Substitutions in a minibinder against a bacterial nucleotidyltransferase domain protein

The target is a bacterial polymerase beta nucleotidyltransferase domain-containing protein: MKCTIMDDCWESMVNTMSGQLEILQKKFHPIFKRYKVQKAIVFGSFARDEPSVHSDLDLILIQNTDKRFFDRYEGIQIDLVKAAGKYPIDLLIYTPQELEAISHRHFIARALGEGKVIYESE

The starting design is a 63-residue minibinder: SERAKRIIRELKEILERILKENPHVSERDRRTIRRLFAKYEKQGSPLIVKHFVLSFRKAFALQ

Folding the sequences together gives this model.
């Protein structure tokens, strides 16, 4: 949604799901830094600016880690869920090598093609 | 609450079904998944538990 009036633009951003993503991105930033996330990609309805009140936040994290896949969720998932408030999170955490290996699969290719990068480490 | 406890119990049944459908998941990974589930169960929010379970279903579908 595009605003043509400055004050209305701020109110519209706060009240839209796209504006909610910007708020979430700011809340997530220190969490991604703490857990040494390399890159975070939002996909699905939030990336297409089509979220509803029932939309999940679909999130792929890229993390350089030696941890087993399911051990990676320790700590970061609960911190992100608390920061997201009412929005449920569907979270996938891959190493760069793992993501590359599955990048051709239809689901992943679509997510990467339409996804929004909301965090990238230095 | 009793409603939240019922919903979380149902989500545990869903999680156990997912693990049964993925027999190649190691016992170590099963312990990690169940430990995380128990951790989120202590938070008392069915929504948090639900999306934890759904994240694993999506992850297994992509393996």
């Amino acid at each position: 949604m595009k605003c043509t009036i400055m004050d209305d633009c701020w109110e519209s951003m706060v009240n839209t799901m796209s504006g909610q993503l910007e708020i979430l991105q700011k809340k997530f930033h220190p969490i991604f830094k703490r857990y040494k996330v390399q890159k975070a990609i939002v996909f699905g309805s939030f990336a297409r600016d089509e979220p509803s009140v029932h939309s999940d936040l679909d999130l792929i994290l890229i993390q350089n880690t030696d941890k087993r896949f399911f051990d990676r969720y320790e700590g970061i998932q609960i911190d992100l869920v608390k920061a997201a408030g009412k929005y449920p999170i569907d979270l996938l955490i891959y190493t760069p090598q793992e993501l590359e290996a599955i990048s051709h699969r239809h689901f992943i290719a679509r997510a990467l093609g339409e996804g929004k990068v909301i965090y990238e480490s230095e | 609450s009793e409603r939240a406890k019922r919903i979380i119990r149902e989500l545990k049944e869903i999680l156990e079904r997912i693990l049964k459908e993925n027999p190649h998941v190691s016992e170590r990974d099963r312990r990690t998944i169940r430990r995380l589930f128990a951790k989120y169960e202590k938070q008392g929010s069915p929504l948090i538990v639900k999306h934890f379970v759904l994240s694993f279903r999506k992850a297994f579908a992509l393996q």

The site combines a helical stretch of the target, including Phe70, Asp71, Glu74 and Ile78, with strands carrying Asp58 and Ile89 to Leu92. Binder helix 2 lies along the helical stretch, and helix 3 reaches across to the strands. All structures and outcomes here are computed predictions, untested by experiment. Each mutant is made from the best design so far, called the template, which at first is the starting design.

Compared with the template, R28H/T32I is predicted to bind worse. In binder helix 2, Arg28 forms a salt bridge with target Asp71, despite lying near the like-charged target Arg68. Binder Thr32 hydrogen bonds to the same aspartate and touches target Phe70. The swaps may cost Asp71 its polar partners, but the mutant has no reliable modelled position in which to check this.

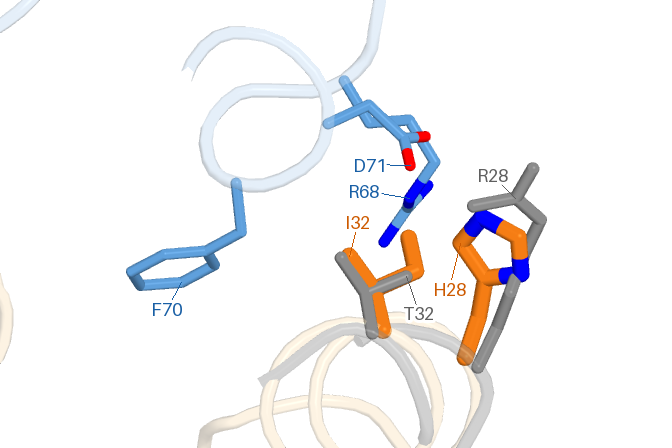
R28H/T32I beside target Arg68, Phe70 and Asp71, with old side chains in gray, new ones in orange and target residues in blue. These views use one predicted model apiece and draw its polar contacts as dashes; only those that persist from model to model count as bonds in the text.

L36K/L62Y, built from the same template, is modelled as the weaker binder. Binder Leu36 rests against target Glu74, while Leu62 in helix 3 meets target Leu92 and Phe107 and hydrogen bonds through its backbone to target Arg105. Lysine adds charge and tyrosine adds bulk, but the mutant's placement is too uncertain to show which matters.

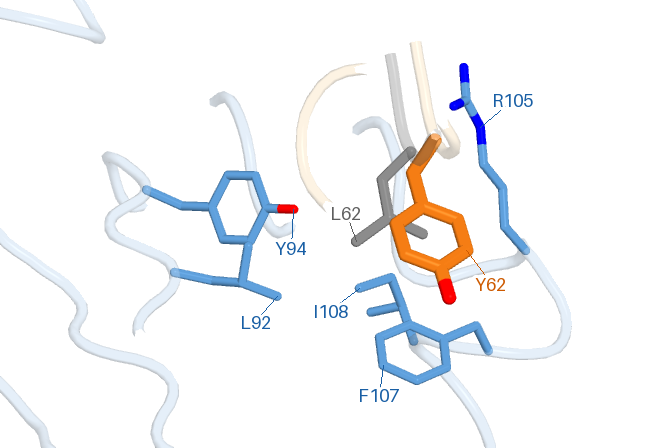
L62Y with target Leu92, Tyr94, Arg105, Phe107 and Ile108.

The R35K/L36I mutant is expected to bind less avidly than the template. Both binder positions face target Glu74, Arg35 through a salt bridge and Leu36 through packing. The swaps conserve charge and hydrophobicity, yet no dependable complex emerges, which suggests that side-chain shape also counts at one or both positions.

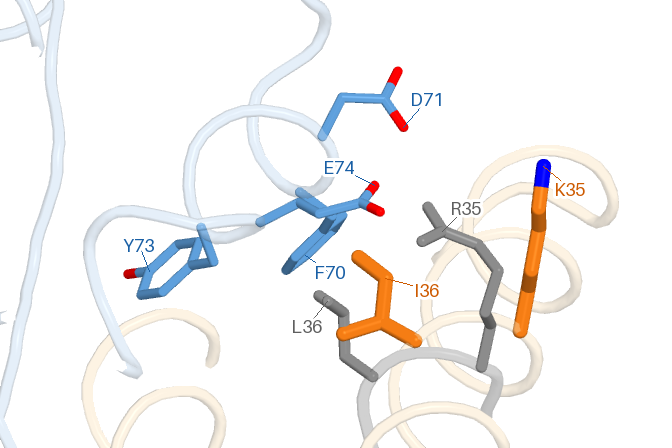
R35K/L36I with target Phe70, Asp71, Tyr73 and Glu74.

For T32Y/A59I, binding is predicted to fall. Binder Thr32 sits against target Phe70 and Asp71, and Ala59 in helix 3 against target Phe69. Both replacements are larger and could crowd this aromatic patch, although the mutant cannot be placed well enough to confirm a clash.

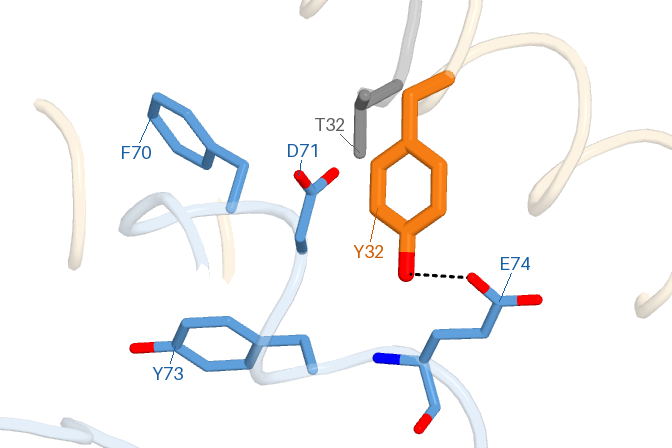
T32Y with target Phe70, Asp71, Tyr73 and Glu74.

Set against the template, T32S/L62Y has worse computed binding. Serine keeps the hydroxyl that binder Thr32 offers target Asp71 but drops a methyl group, and tyrosine again replaces the leucine facing target Leu92 and Phe107. The new contacts are uncertain. L62Y is suspect because it recurs in weaker mutants, though it is never tested alone. The starting design remains the template.

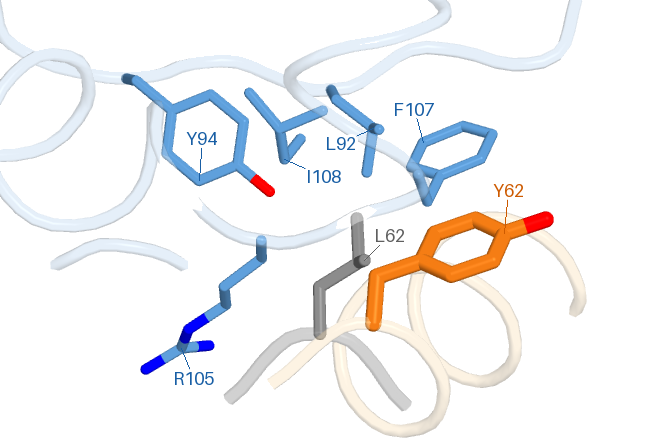
L62Y near target Leu92, Arg105 and Phe107.

H51S/K58R is predicted to be a far stronger binder than the template. In helix 3, binder His51 leans on target Pro88, whereas Ser51 fits against target Ile89 and hydrogen bonds to its backbone. Binder Arg58 keeps the lysine's salt bridges to target Asp58 and Asp90 and its contact with Leu92 and Phe107, and adds packing against target Phe43 and Asp90.

A small hydroxyl plausibly suits the strand backbone, while arginine's broad, charged tip suits a patch that is both acidic and aromatic. Their separate contributions are unknown. Elsewhere, binder Arg35 gains a salt bridge to target Asp71 and binder Leu47 reaches target Val81 and Lys86, while some packing against target Phe70 and Tyr73 is lost. Both swaps are carried forward in the new template.

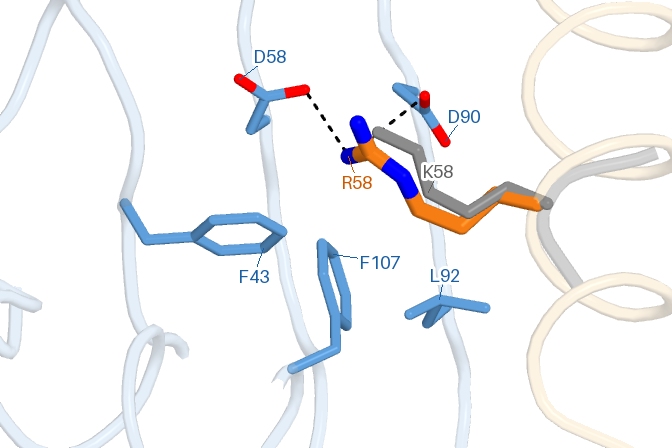
K58R with target Phe43, Asp58, Asp90, Leu92 and Phe107.

The S51D/L54Y mutant is expected to bind far less avidly than this template. Binder Asp51 retains the hydrogen bond to target Ile89 and adds contact with Val81 and Pro88, so the difficulty may be a charge in largely nonpolar surroundings. Binder Leu54 only grazes target Asp56, Pro88 and Asp90, and Tyr54 finds no lasting partner. Binder Leu47 also leaves target Lys86 and Tyr87.

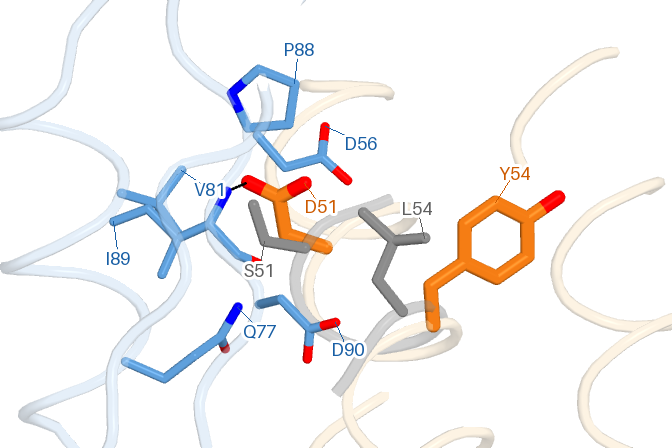
S51D/L54Y with target Asp56, Val81, Pro88, Ile89 and Asp90.

For Y40R/Q43L, predicted binding rises. In helix 2, binder Arg40 preserves the tyrosine's hydrogen bond to target Gln77 and its packing against Gln77 and Ile78, and adds hydrogen bonds to the target backbone at Tyr73 and Glu74. Binder Leu43 touches target Ile78 as the glutamine does, but with a wholly nonpolar side chain, and binder Lys39 now joins it there. The added hydrogen bonds, better covering of Ile78, or both could explain the gain. This mutant becomes the template.

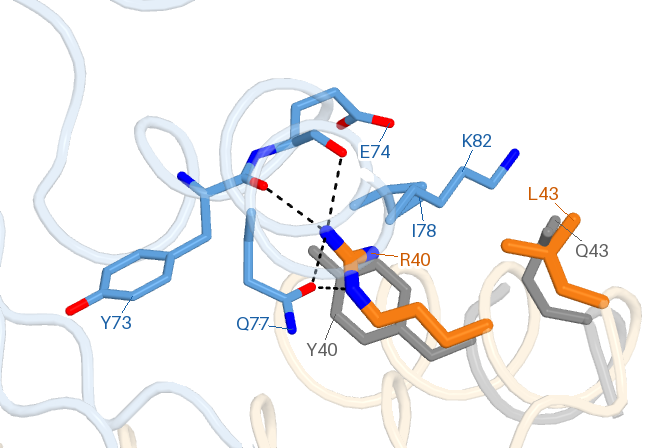
Y40R/Q43L with target Tyr73, Glu74, Gln77, Ile78 and Lys82.

Relative to the updated template, S55V/R58Y is predicted to bind worse. Binder Ser55 hydrogen bonds to the target backbone at Ile89 and Leu91, whereas valine has no hydroxyl and touches target Tyr73 instead. Binder Tyr58 still meets target Asp90, Leu92 and Phe107, but gives up the salt bridges and the contact with target Phe43. Packing alone seems a poor substitute for polar links to the strands.

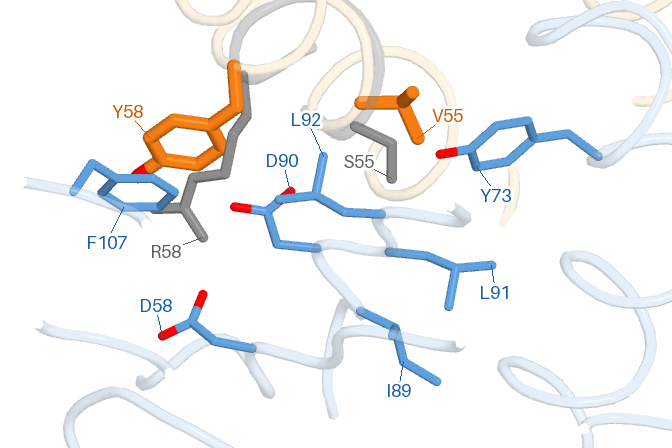
S55V/R58Y with target Asp58, Tyr73, Ile89 to Leu92, and Phe107.

S26P/K50R is modelled as neither a stronger nor a weaker binder than the template. Binder loop position 26 only brushes target Arg68 as serine or proline, and position 50 in helix 3 rests on target Pro88 as lysine or arginine. Binder Thr32 regains a hydrogen bond to target Asp71 without evident benefit, and neither swap is kept.

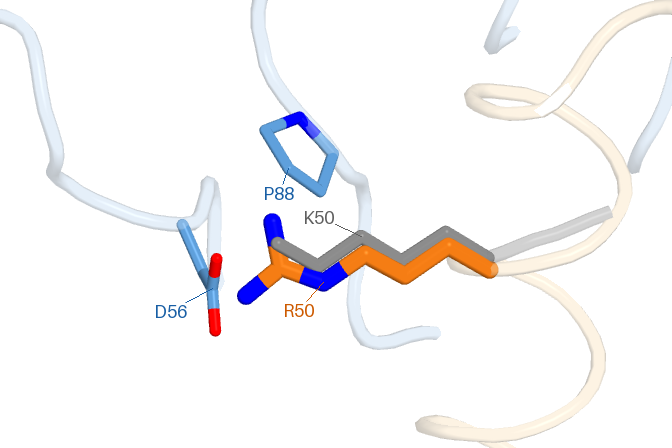
K50R with target Asp56 and Pro88.

With R35H/S51Y, the binder is expected to hold the target far less avidly than the template does. Binder His35 loses the arginine's salt bridges to target Asp71 and Glu74 and makes no stable contact in return. Binder Tyr51 lies against target Val81 and Pro88 without the backbone bond to Ile89. Its bulk may also displace binder Leu47, which parts from target Val81 and Lys86.

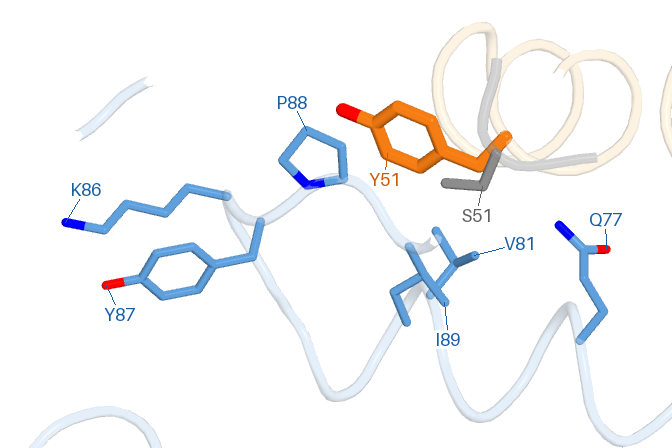
S51Y with target Gln77, Val81 and Lys86 to Ile89.

For S51F/S55W, binding is predicted to fall sharply. Both binder serines hydrogen bond to the target strand, Ser51 at Ile89 and Ser55 at Ile89 and Leu91. Large aromatic rings probably prevent helix 3 from approaching so closely, although the mutant yields no trustworthy bound structure.

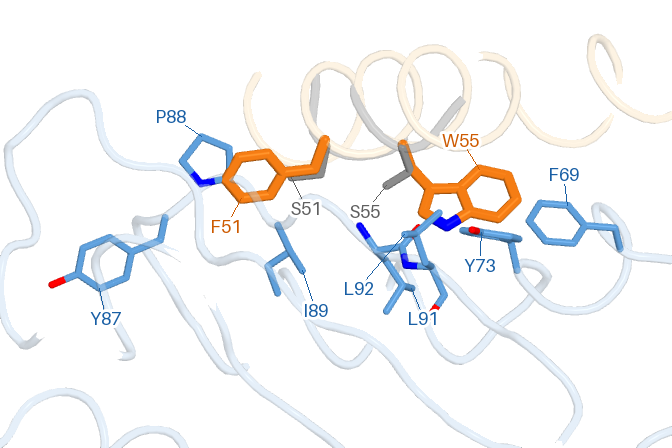
S51F/S55W laid onto the template's pose, with target Phe69, Tyr73, Pro88, Ile89 and Leu91.

Against the template, K39R/L54I has equivalent computed binding. Binder Arg39 keeps the lysine's salt bridge to target Glu74 and its contact with Ile78, adding a hydrogen bond to the Glu74 backbone. Binder Ile54 settles against target Asp90, which leucine only skims. The contacts do not explain why these additions bring no gain, and the template is unchanged.

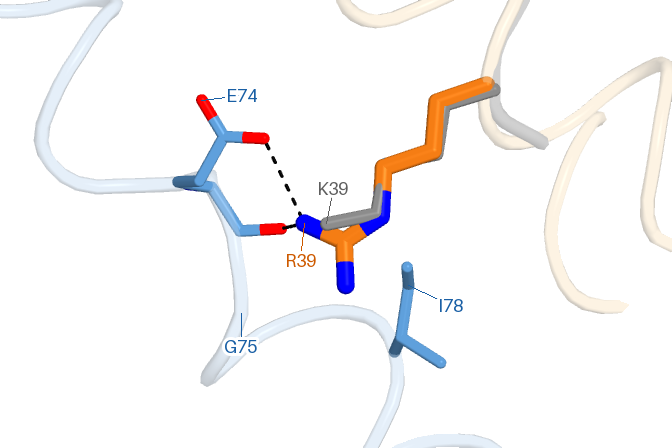
K39R with target Glu74, Gly75 and Ile78.

L36N/F56E is predicted to be a weaker binder than the template. Binder Asn36 trades the leucine's packing against target Glu74 for a hydrogen bond to the backbone of target Phe70. In helix 3, Glu56 still touches Phe70, but offers it a carboxylate in place of an aromatic ring. Shielding these polar groups from water may be costly. Target Glu74 also loses its salt bridge to binder Arg35 and its backbone bond to binder Arg40.

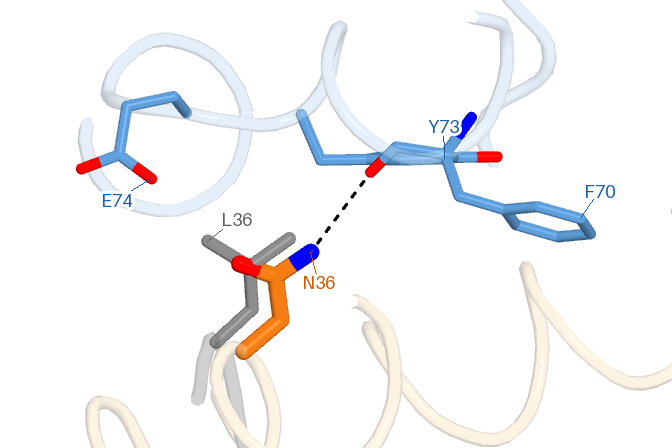
L36N with target Phe70, Tyr73 and Glu74.

The T32H/F56L mutant is expected to bind about as avidly as the template. Binder His32 keeps the threonine's packing against target Phe70 and Asp71 and adds a hydrogen bond to Asp71, which loses its salt bridge to binder Arg35. Binder Leu56 still meets Phe70, suggesting that an aromatic ring is not essential there. Neither swap is carried forward.

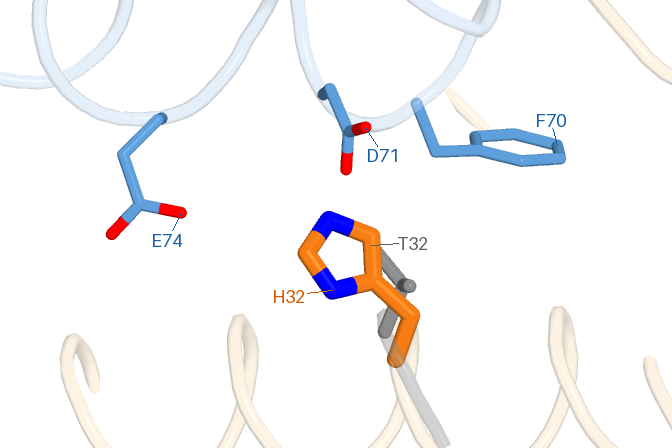
T32H with target Phe70, Asp71 and Glu74.

For R35E/L62P, modelled binding falls. Binder Glu35 reverses the charge facing target Asp71 and Glu74, and the salt bridges disappear. Binder Pro62 loses the leucine's packing against target Leu92 and Phe107 and its backbone bond to Arg105, although binder Gln63 now touches that arginine. Charge repulsion and a disturbed end of helix 3 are both plausible causes.

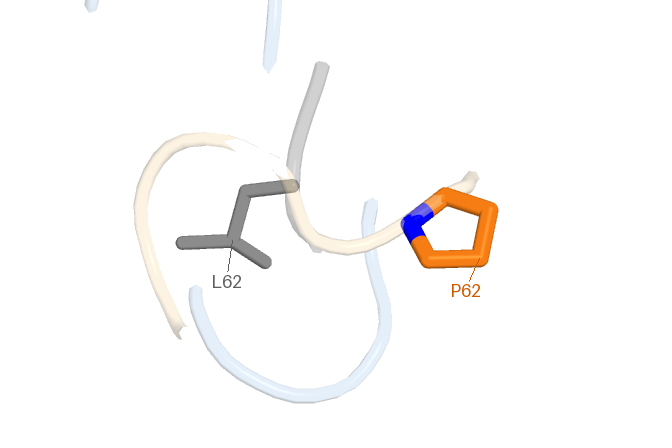
L62P, with the template laid onto the mutant's pose and no target residue near enough to be drawn.

The best design of the series is Y40R/Q43L/H51S/K58R, which has a confidently modelled interface and is predicted to bind far better than the starting design. Its sequence is: SERAKRIIRELKEILERILKENPHVSERDRRTIRRLFAKREKLGSPLIVKSFVLSFRRAFALQ

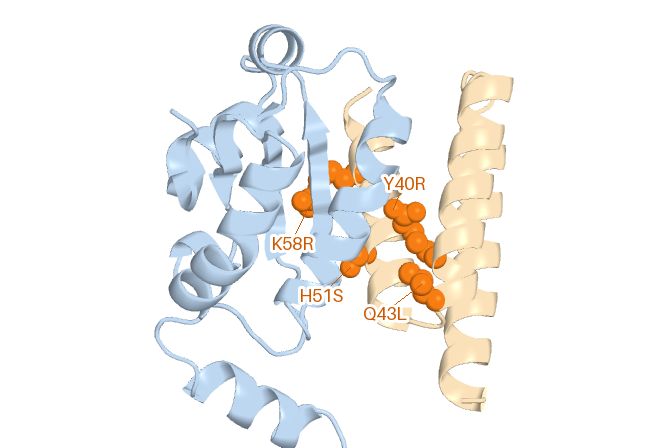
The whole final complex, with the target in pale blue, the binder in pale orange and side chains that differ from the start as orange spheres.

Because every mutant pairs two swaps, preferences at single positions are inferences. On binder helix 3, the predictions favor serines at 51 and 55 that reach the target backbone at Ile89 and Leu91, and arginine at 58 against target Asp58, Asp90 and the neighboring aromatic rings. They also favor keeping the nonpolar contacts of binder Leu47 with target Val81, of phenylalanine or leucine at 56 with target Phe70, and of binder Leu62 with target Leu92 and Phe107.

On binder helix 2, they favor arginine at 35 and a basic residue at 39 facing the acidic patch of target Asp71 and Glu74, leucine at 36, arginine at 40 reaching the target backbone, and leucine at 43 over target Ile78. Binder positions 26 and 50 tolerate the swaps tried. The predictions argue against bulk or negative charge at 51, loss of the hydroxyl at 55, loss of positive charge at 35 or 58, polar side chains at 36 or 56, and tyrosine or proline at 62.